Client: What chemical problem does this site on the M15 family metallopeptidase from an unclassified Cryobacterium pose for a minibinder?

Consultant: It mixes aromatic and aliphatic side chains with charged ones. A binder has to cover the greasy surface while leaving polar groups in contact with water or a suitable partner. Every effect on binding described here rests on computed structures and computed interface quality rather than on experiment.

Client: The target sequence is: MGASKAATKMLATYQAETGRRMQSQSAYRSYATQVSVYNASVRIRGVAATDKIIARPGTSEHQTGWAIDVSALPSNCSLSTCFANTHQGKWLSANAWRFGFLLRYPANKVAVTGYSFEPWHYRFVGPYLTTEMRRTGFTTLEEFFRLPAAPSY

The starting binder is: MERRSVEEISSGGRRFRVIVEKEDGIVRITVEINGNTTTFPLPDEFDESDEEILEIMASVLKQF

Structure prediction before any mutation:
């Protein structure tokens, strides 16, 4: 299941289970879609012009298309740490793993991830990985894979 | 071992290997990073192909 289908399913499941709504605020783009967009532009304007306006496939984090920023409907605490305390934020923290989404930058893990708490920012990593991380109690990819911690701040 | 798919990924100056194996009807995913290995099962409810699994893992590992 791709990230787009998983996100759609997660948002729809939230509404079906609770009667409340949430939405994705950030665009994502799969590698295949980025290849298509890039090549179409190259055919029209050539490589040099395309490189000024469209990133080559695989060259930026946005081109992976695997992360979303979630917000409540109606709007409440968008892109803010108070999102963690909304019904949507609480449901996501308990349920996003079912759909392969990981809270990428959890609270109190700045030294590990290099980023402050972002309760709205979910990354698709696949349900097998989220299931195992939940089973083992690891909340960061860095800890789960035993990677070096980010520099201390 | 009924199947094995292997992909190597280089990102951030590190090498990663992703290995998908099936043995005795169980599919397992192993991620190897600088000599550290992490192995976890593919739960029965998931029917992704090896190629799909490798694509997702490559996406995850390119973050590092």
């Amino acid at each position: 299941m791709g990230a787009s289908k998983a996100a759609t399913k997660m948002l729809a499941t939230y509404q079906a289970e609770t009667g409340r709504r949430m939405q994705s605020q950030s665009a994502y783009r799969s590698y295949a879609t980025q290849v298509s967009v890039y090549n179409a532009s190259v055919r029209i304007r050539g490589v040099a012009a395309t490189d000024k306006i469209i990133a080559r496939p695989g060259t930026s984090e946005h081109q992976t298309g695997w992360a979303i920023d979630v917000s409540a409907l109606p709007s409440n605490c968008s892109l803010s740490t108070c999102f963690a305390n909304t019904h949507q934020g609480k449901w996501l923290s308990a349920n996003a793993w079912r759909f392969g989404f990981l809270l990428r930058y959890p609270a109190n893990k700045v030294a590990v991830t290099g980023y402050s708490f972002e309760p709205w920012h979910y990354r698709f990593v696949g349900p097998y990985l989220t299931t195992e991380m939940r089973r083992t109690g690891f909340t960061t990819l860095e800890e789960f894979f035993r990677l070096p911690a980010a520099p201390s701040y | 071992m009924e199947r094995r798919s292997v992909e190597e990924i280089s990102s951030g100056g590190r090498r990663f290997r992703v290995i998908v194996e099936k043995e005795d009807g169980i599919v397992r995913i192993t991620v190897e990073i600088n000599g550290n290995t992490t192995t976890f099962p593919l739960p029965d409810e998931f029917d992704e192909s090896d190629e799909e699994i490798l694509e997702i893992m490559a996406s995850v590992l390119k973050q590092f």

How does it sit?

Consultant: Its strands and helix lie against the target's surface. The binder has 64 residues, so all higher numbers belong to the target. Every mutation is in the binder, and each mutant is compared with the parent, the best design so far.

Client: Take tyrosine in place of Arg14, which grazes Pro148, with isoleucine in place of Leu42, which rests on Tyr128.

Consultant: Predicted affinity is essentially unchanged, and the parent stays. Tyr14 lies against Leu147 and Pro148, and Ile42 still meets Tyr128, but Thr38 loses Phe145. The added contact brings no net benefit.

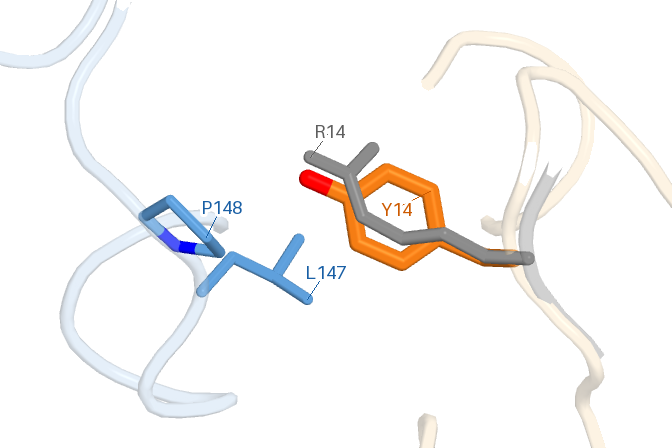
Tyrosine (orange) in place of Arg14 (gray), beside the target's Leu147 and Pro148 (blue). Each close-up shows one of several predicted models, with close polar atoms joined by dashes; only those that persist from model to model count as bonds in the text.

Client: What about valine in place of Phe40 and glutamate in place of Val60? Phe40 contacts Tyr128, Leu129, Glu132 and Phe144; Val60 contacts Val125, Leu129 and Leu141.

Consultant: Predicted affinity decreases sharply, and no reliable pose emerges. Burying a carboxylate among aliphatic groups is probably costly, and valine covers less than a ring, but the two effects cannot be separated.

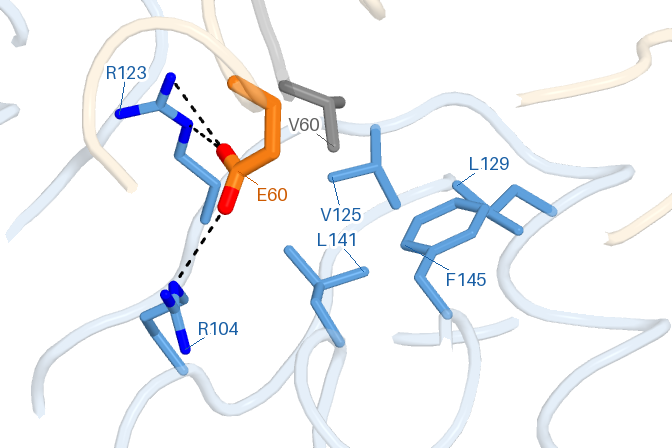
Glutamate in place of Val60, near Val125, Leu129 and Leu141.

Client: And glutamine in place of Phe64, the terminal residue lying against Leu141, Glu142 and Leu147?

Consultant: This single mutation decreases predicted affinity and leaves the pose uncertain. A polar amide is presumably a poor substitute for a ring between two leucines.

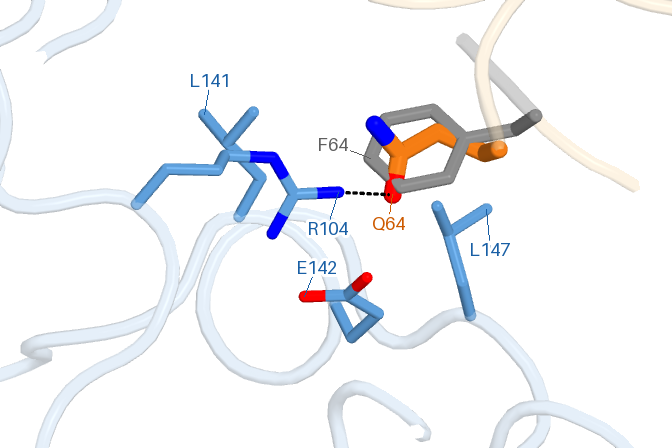
Glutamine in place of Phe64, near Leu141, Glu142 and Leu147.

Client: Suppose we put aspartate in place of Asn34, a loop residue with no steady contact, and lysine in place of Leu42, on Tyr128.

Consultant: Predicted affinity increases, making this mutant the parent. Asp34 has no steady contact either, Lys42 only brushes Tyr128, and the binder's Glu55 now meets Trp66. These contacts do not readily explain the gain.

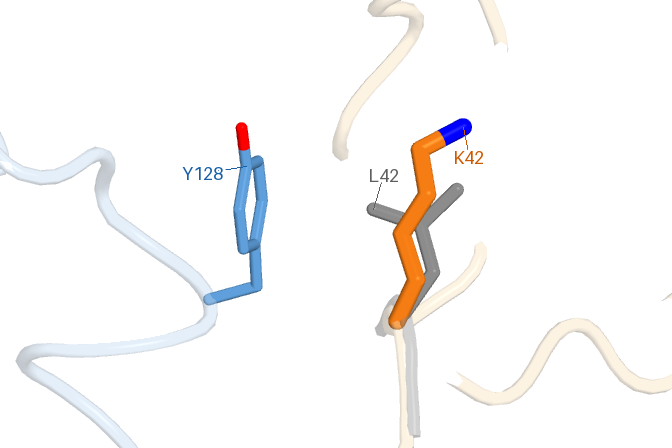
Lysine in place of Leu42, beside Tyr128.

Client: How does phenylalanine in place of Ile56 fare? That helix residue touches Trp66, Phe124 and Val125.

Consultant: There is a decrease in predicted affinity. The ring keeps those partners and adds Gly126 and Tyr128, but Phe40 loses Tyr128 and Glu55 loses Trp66, among other shifts. Its bulk may displace neighbours, so touching more of the target need not mean fitting better.

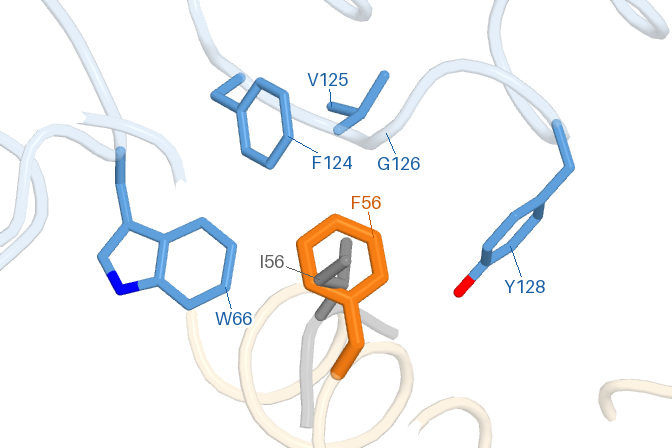
Phenylalanine in place of Ile56, with Trp66, Phe124, Val125, Gly126 and Tyr128.

Client: Consider aspartate in place of Phe46, leucine in place of Met57, alanine in place of Ser59 and leucine in place of Val60. Phe46 covers Pro127 and Tyr128, Met57 meets Leu129, Ser59 touches Trp66 and hydrogen-bonds to Arg123, and Val60 contacts Val125 and Leu141.

Consultant: Together they decrease predicted affinity. Asp46 and Leu57 hardly reach their partners, while Leu60 keeps both. Ala59 retains Trp66 but loses the bonds to Arg123, and Gln63 loses its bond to Arg104. Thinner packing and fewer hydrogen bonds could both contribute.

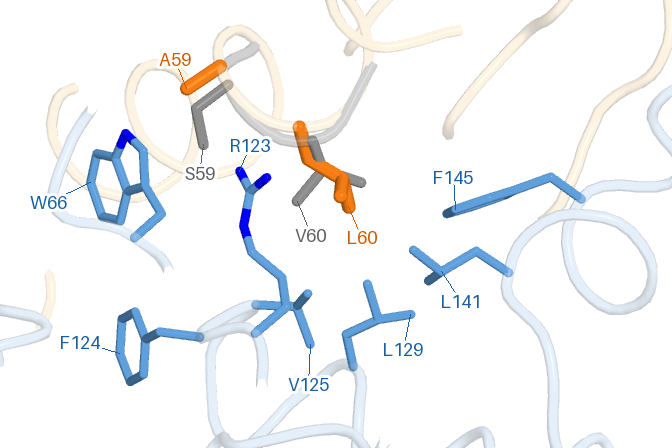
Leucine in place of Val60 and alanine in place of Ser59, near Trp66, Arg123, Val125 and Leu141.

Client: What happens with aspartate in place of Lys42, which skims Tyr128, and leucine in place of Phe64, on Leu141, Glu142 and Leu147?

Consultant: Predicted affinity decreases. Asp42 meets Tyr128, and Leu64 keeps the ring's partners and adds Phe145, yet Thr37 loses its backbone hydrogen bond to Arg146. Leucine may fit less well than a flat ring, or aspartate may be unwelcome near Glu132.

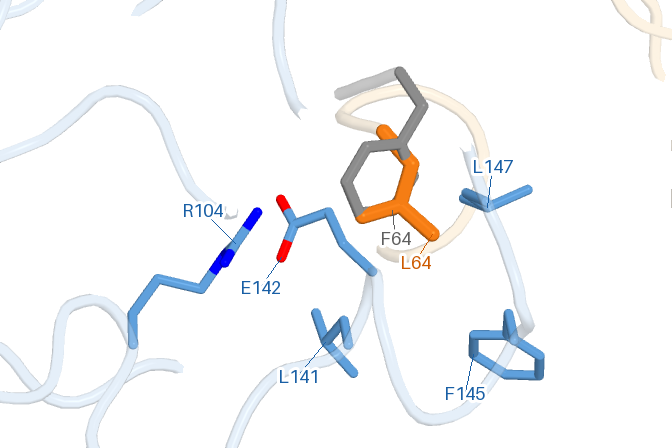
Leucine in place of Phe64, with Leu141, Glu142, Phe145 and Leu147.

Client: Try lysine in place of Phe40, amid Tyr128, Leu129, Glu132 and Phe144, plus phenylalanine in place of Glu48, which touches Tyr128.

Consultant: The decrease in predicted affinity is large, with no dependable pose. A charge in the mostly hydrophobic space around position 40 is a plausible cause, even with Glu132 nearby, though Phe48 may contribute.

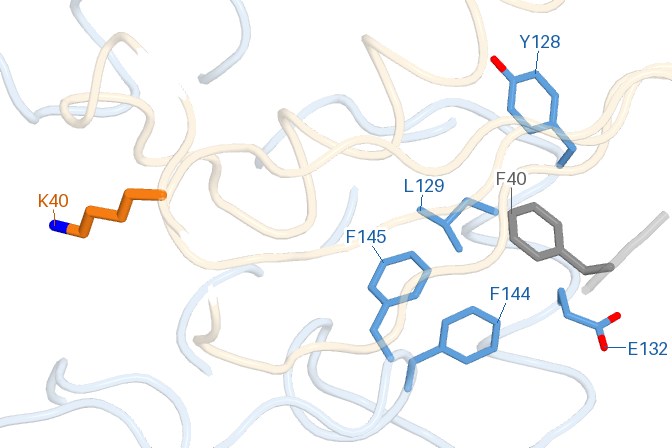
Lysine in place of Phe40, overlaid on the parent's pose near Tyr128, Leu129, Glu132 and Phe144.

Client: And serine in place of Pro41, a strand residue in marginal contact with Tyr128 and Glu132?

Consultant: Predicted affinity increases, and this becomes the parent. Ser41 makes no steady contact itself, but Val27 now reaches Tyr128, and Lys42 settles against Tyr128 and Thr131. Proline restricts the backbone and lacks an amide hydrogen, so removing it may let the strand seat its neighbours better.

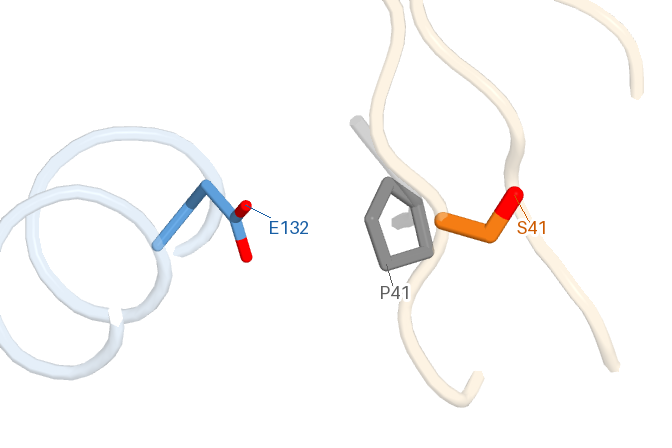
Serine in place of Pro41, near Glu132.

Client: Take proline in place of Arg15, valine in place of Lys42, threonine in place of Ile56 and threonine in place of Val60. Arg15 has no steady contact. Lys42 touches Tyr128 and Thr131 and forms a salt bridge with Glu132, but sits near Arg135. Ile56 contacts Trp66, Phe124 and Val125, and Val60 contacts Val125 and Leu141.

Consultant: The combination increases predicted affinity and is carried forward. Pro15 has no steady contact, and both threonines keep the old partners. Val42 holds Tyr128 and Thr131, shedding both the salt bridge and the nearby like charge. Asn36 gains a hydrogen bond to the backbone of Arg146, and the backbone of Phe46 gains one to Tyr128, though Gln63 loses its bond to Arg123. Compact side chains may permit closer seating, but no single mutation can be credited.

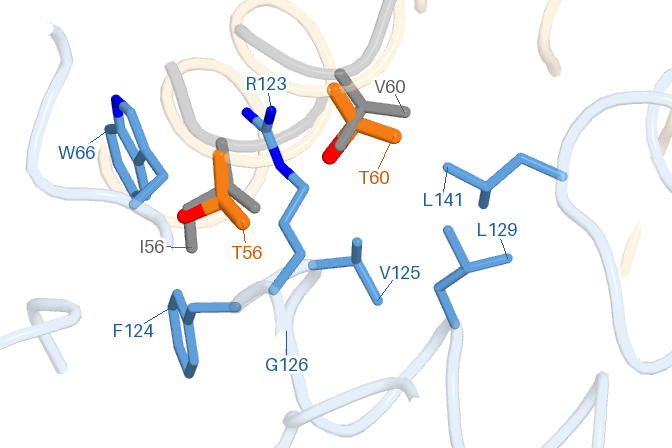
Threonine in place of both Ile56 and Val60, with Trp66, Phe124, Val125 and Leu141.

Client: What of aspartate in place of Glu45, a loop residue that scarcely meets Tyr128?

Consultant: Predicted affinity holds level, so the parent stays. Asp45 is just as peripheral and carries the same charge, which probably explains it.

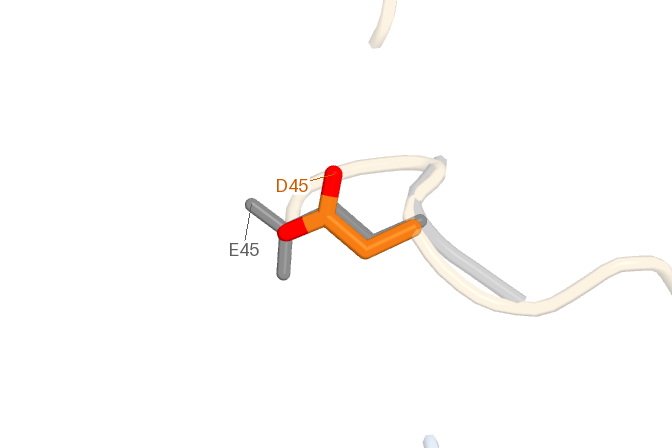
Aspartate in place of Glu45, with no target residue close enough to draw.

Client: And methionine in place of Phe40, against Tyr128, Leu129, Glu132 and Phe144?

Consultant: That leaves predicted affinity about the same, and is not kept. Met40 trades Tyr128 for Phe145 and retains the others. A flexible hydrophobic chain apparently serves as well as a ring here.

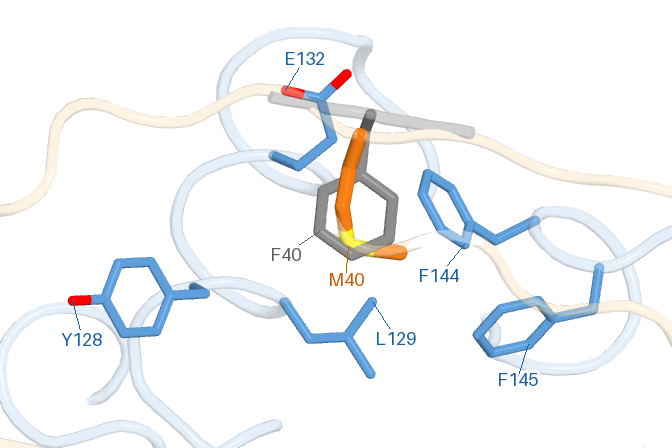
Methionine in place of Phe40, among Tyr128, Leu129, Glu132, Phe144 and Phe145.

Client: Consider leucine in place of Asp34, tyrosine in place of Phe40, leucine in place of Val42 and methionine in place of Phe46. Asp34 now touches Pro148, Phe40 has its usual partners, and Val42 meets Tyr128 and Thr131. Phe46 covers Pro127 and Tyr128, with a backbone bond to the latter.

Consultant: Predicted affinity hardly moves, and the parent stands. All four replacements keep those contacts, suggesting that these positions accept several largely nonpolar shapes.

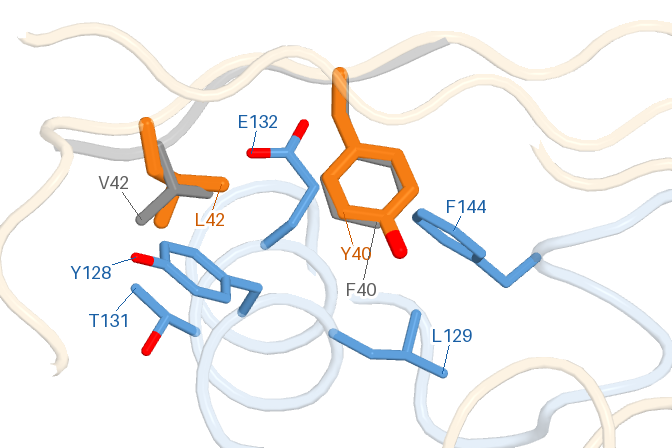
Tyrosine in place of Phe40 and leucine in place of Val42, near Tyr128, Thr131, Glu132 and Phe144.

Client: How about alanine in place of Val27, on Tyr128, and aspartate in place of Glu48? Glu48 touches Pro127 and Tyr128 and hydrogen-bonds to the backbone of the target's Met1.

Consultant: No real change in predicted affinity follows, so neither is kept. Both still reach Tyr128, and Asp48 preserves the hydrogen bond while losing Pro127. Side-chain length seems to matter little here.

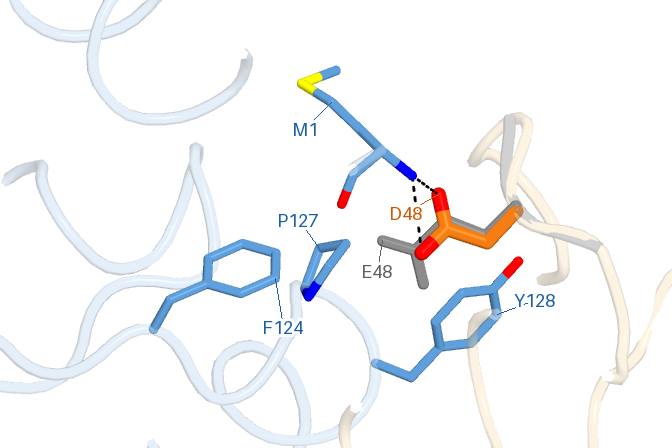
Aspartate in place of Glu48, near the target's Met1, Pro127 and Tyr128.

Client: And valine in place of Glu48, with those same starting contacts?

Consultant: Predicted affinity stays level, as does the choice of parent. Val48 touches only Tyr128, and the backbone bond from Phe46 disappears, while Glu52 picks up the target's Met1 and Met57 picks up Phe145. The lost hydrogen bonds seem dispensable, or are offset by that packing.

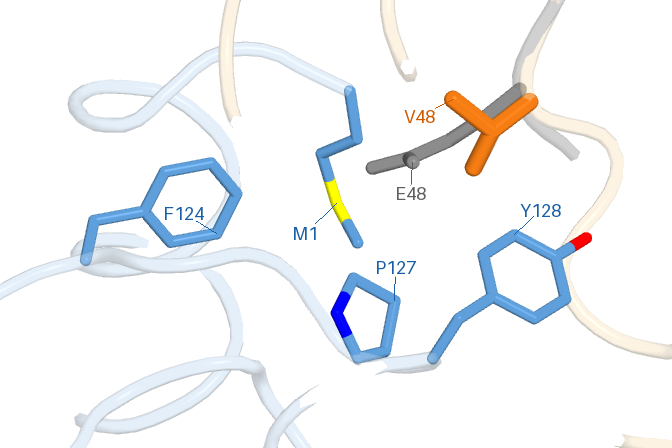
Valine in place of Glu48, near the target's Met1, Pro127 and Tyr128.

Client: Suppose we use isoleucine in place of both Phe40 and Val42. The first contacts Tyr128, Leu129, Glu132 and Phe144, the second Tyr128 and Thr131.

Consultant: The mutant matches the parent in predicted affinity without replacing it. Ile40 gives up Tyr128, while Ile42 keeps its partners and adds Glu132. Together they probably cover the patch about as well.

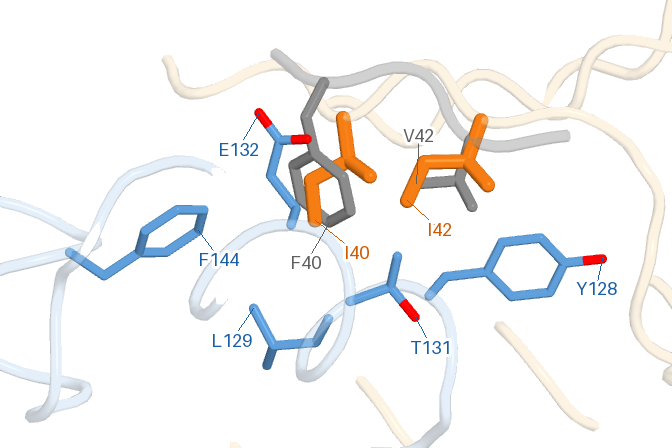
Isoleucine in place of both Phe40 and Val42, with Tyr128, Leu129, Thr131, Glu132 and Phe144.

Client: Try arginine in place of both Phe40 and Phe46, aspartate in place of Thr56 and valine in place of Phe64. The first two flank Tyr128, Thr56 meets Trp66, Phe124 and Val125, and Phe64 meets Leu141, Glu142 and Leu147.

Consultant: Predicted affinity decreases steeply, and the pose cannot be trusted. Three charges arrive at largely nonpolar surfaces while the terminal side chain shrinks, so several penalties may add up.

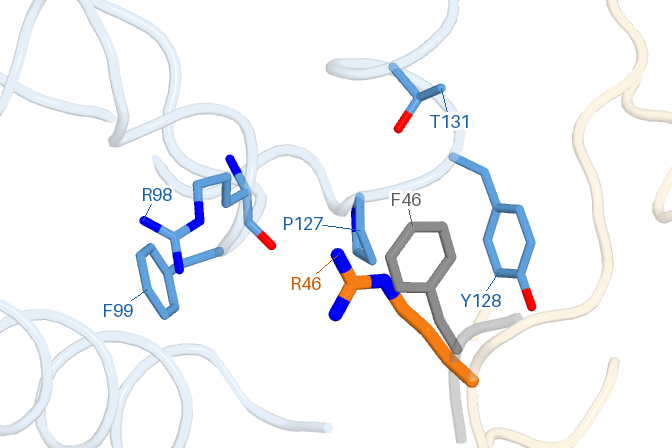
Arginine in place of Phe46, overlaid on the parent's pose near Arg98, Pro127 and Tyr128.

Client: What about tyrosine in place of both Thr38 and Phe46, with aspartate in place of both Glu45 and Glu48? Thr38 lies on Phe144 and Phe145, and Glu45 grazes Tyr128. Phe46 and Glu48 contact Pro127 and Tyr128, and Glu48 bonds to the target's Met1.

Consultant: This mutant shows decreased predicted affinity. Tyr38 hydrogen-bonds to Arg146 and the backbone of Phe145 but leaves Phe144, and both Asn36 and Thr37 lose their bonds to Arg146. Tyr46 keeps its contacts, Asp45 has no steady one, and Asp48 loses Pro127. Both aspartates were tolerated earlier, so I suspect Tyr38 disturbs the strand's fit, though Tyr46 cannot be excluded.

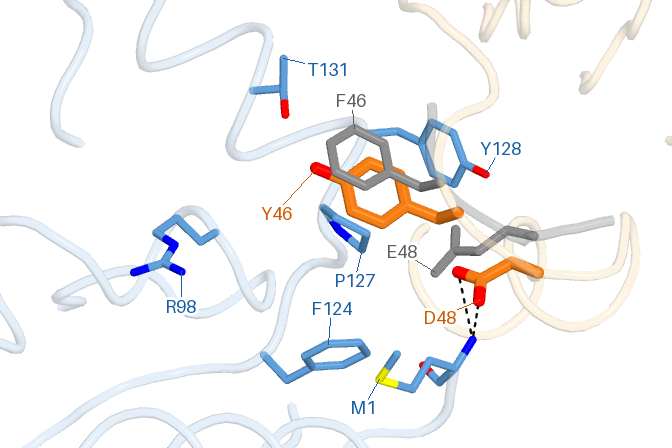
Tyrosine in place of Phe46 and aspartate in place of Glu48, near the target's Met1, Pro127 and Tyr128.

Client: Take alanine in place of Pro43, phenylalanine in place of Asp44, isoleucine in place of Glu52 and methionine in place of Phe64. Pro43 brushes Tyr128, Asp44 hydrogen-bonds to it, Glu52 skims the target's Met1, and Phe64 contacts Leu141, Glu142 and Leu147.

Consultant: Predicted affinity decreases. Ala43 and Ile52 remain marginal, Phe44 hardly reaches Tyr128, and Met64 keeps the ring's partners. Val42 loses Thr131, and Glu55 and Thr56 lose Trp66. The missing hydrogen bond or the missing terminal ring could be responsible.

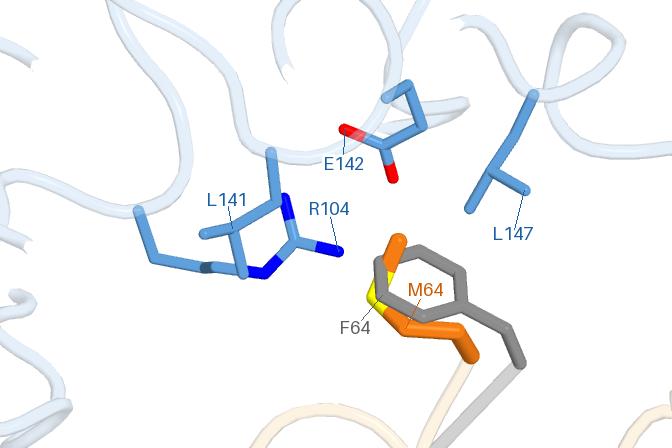
Methionine in place of Phe64, with Leu141, Glu142 and Leu147.

Client: Which design comes out best overall?

Consultant: The parent carrying Pro15, Asp34, Ser41, Val42, Thr56 and Thr60. Its predicted affinity is far above the starting binder's, and its interface is modelled with confidence. Its sequence is: MERRSVEEISSGGRPFRVIVEKEDGIVRITVEIDGNTTTFSVPDEFDESDEEILETMASTLKQF

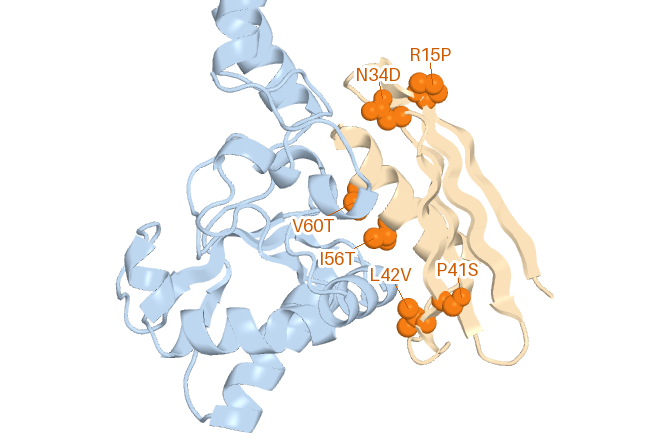
The final complex, with the target pale blue, the binder pale orange and side chains that differ from the start as orange spheres.

Client: So what does this target want from a binder?

Consultant: The predictions favor nonpolar cover around Tyr128, Leu129 and Phe144. Binder position 40 accepts phenylalanine or methionine and, in combinations, tyrosine or isoleucine. Position 42 suits an aliphatic side chain, and 46 a sizeable hydrophobic one. They also favor serine over proline at 41, compact residues such as threonine at 56 and 60 facing Val125, and phenylalanine at 64 against Leu141 and Leu147.

Polar anchors border this packing: Asn36 and Thr37 bond to Arg146, Asp44 to Tyr128, Ser59 to Trp66 and Arg123, and Gln63 to Arg104, though none is tested alone. Positions 45 and 48 appear tolerant.

The predictions argue against phenylalanine at 56 and glutamine at 64. With less certainty, because the mutations come in groups, they disfavor other replacements at 64, a bulky ring at 38, and charges at 40, 46, 56 or 60.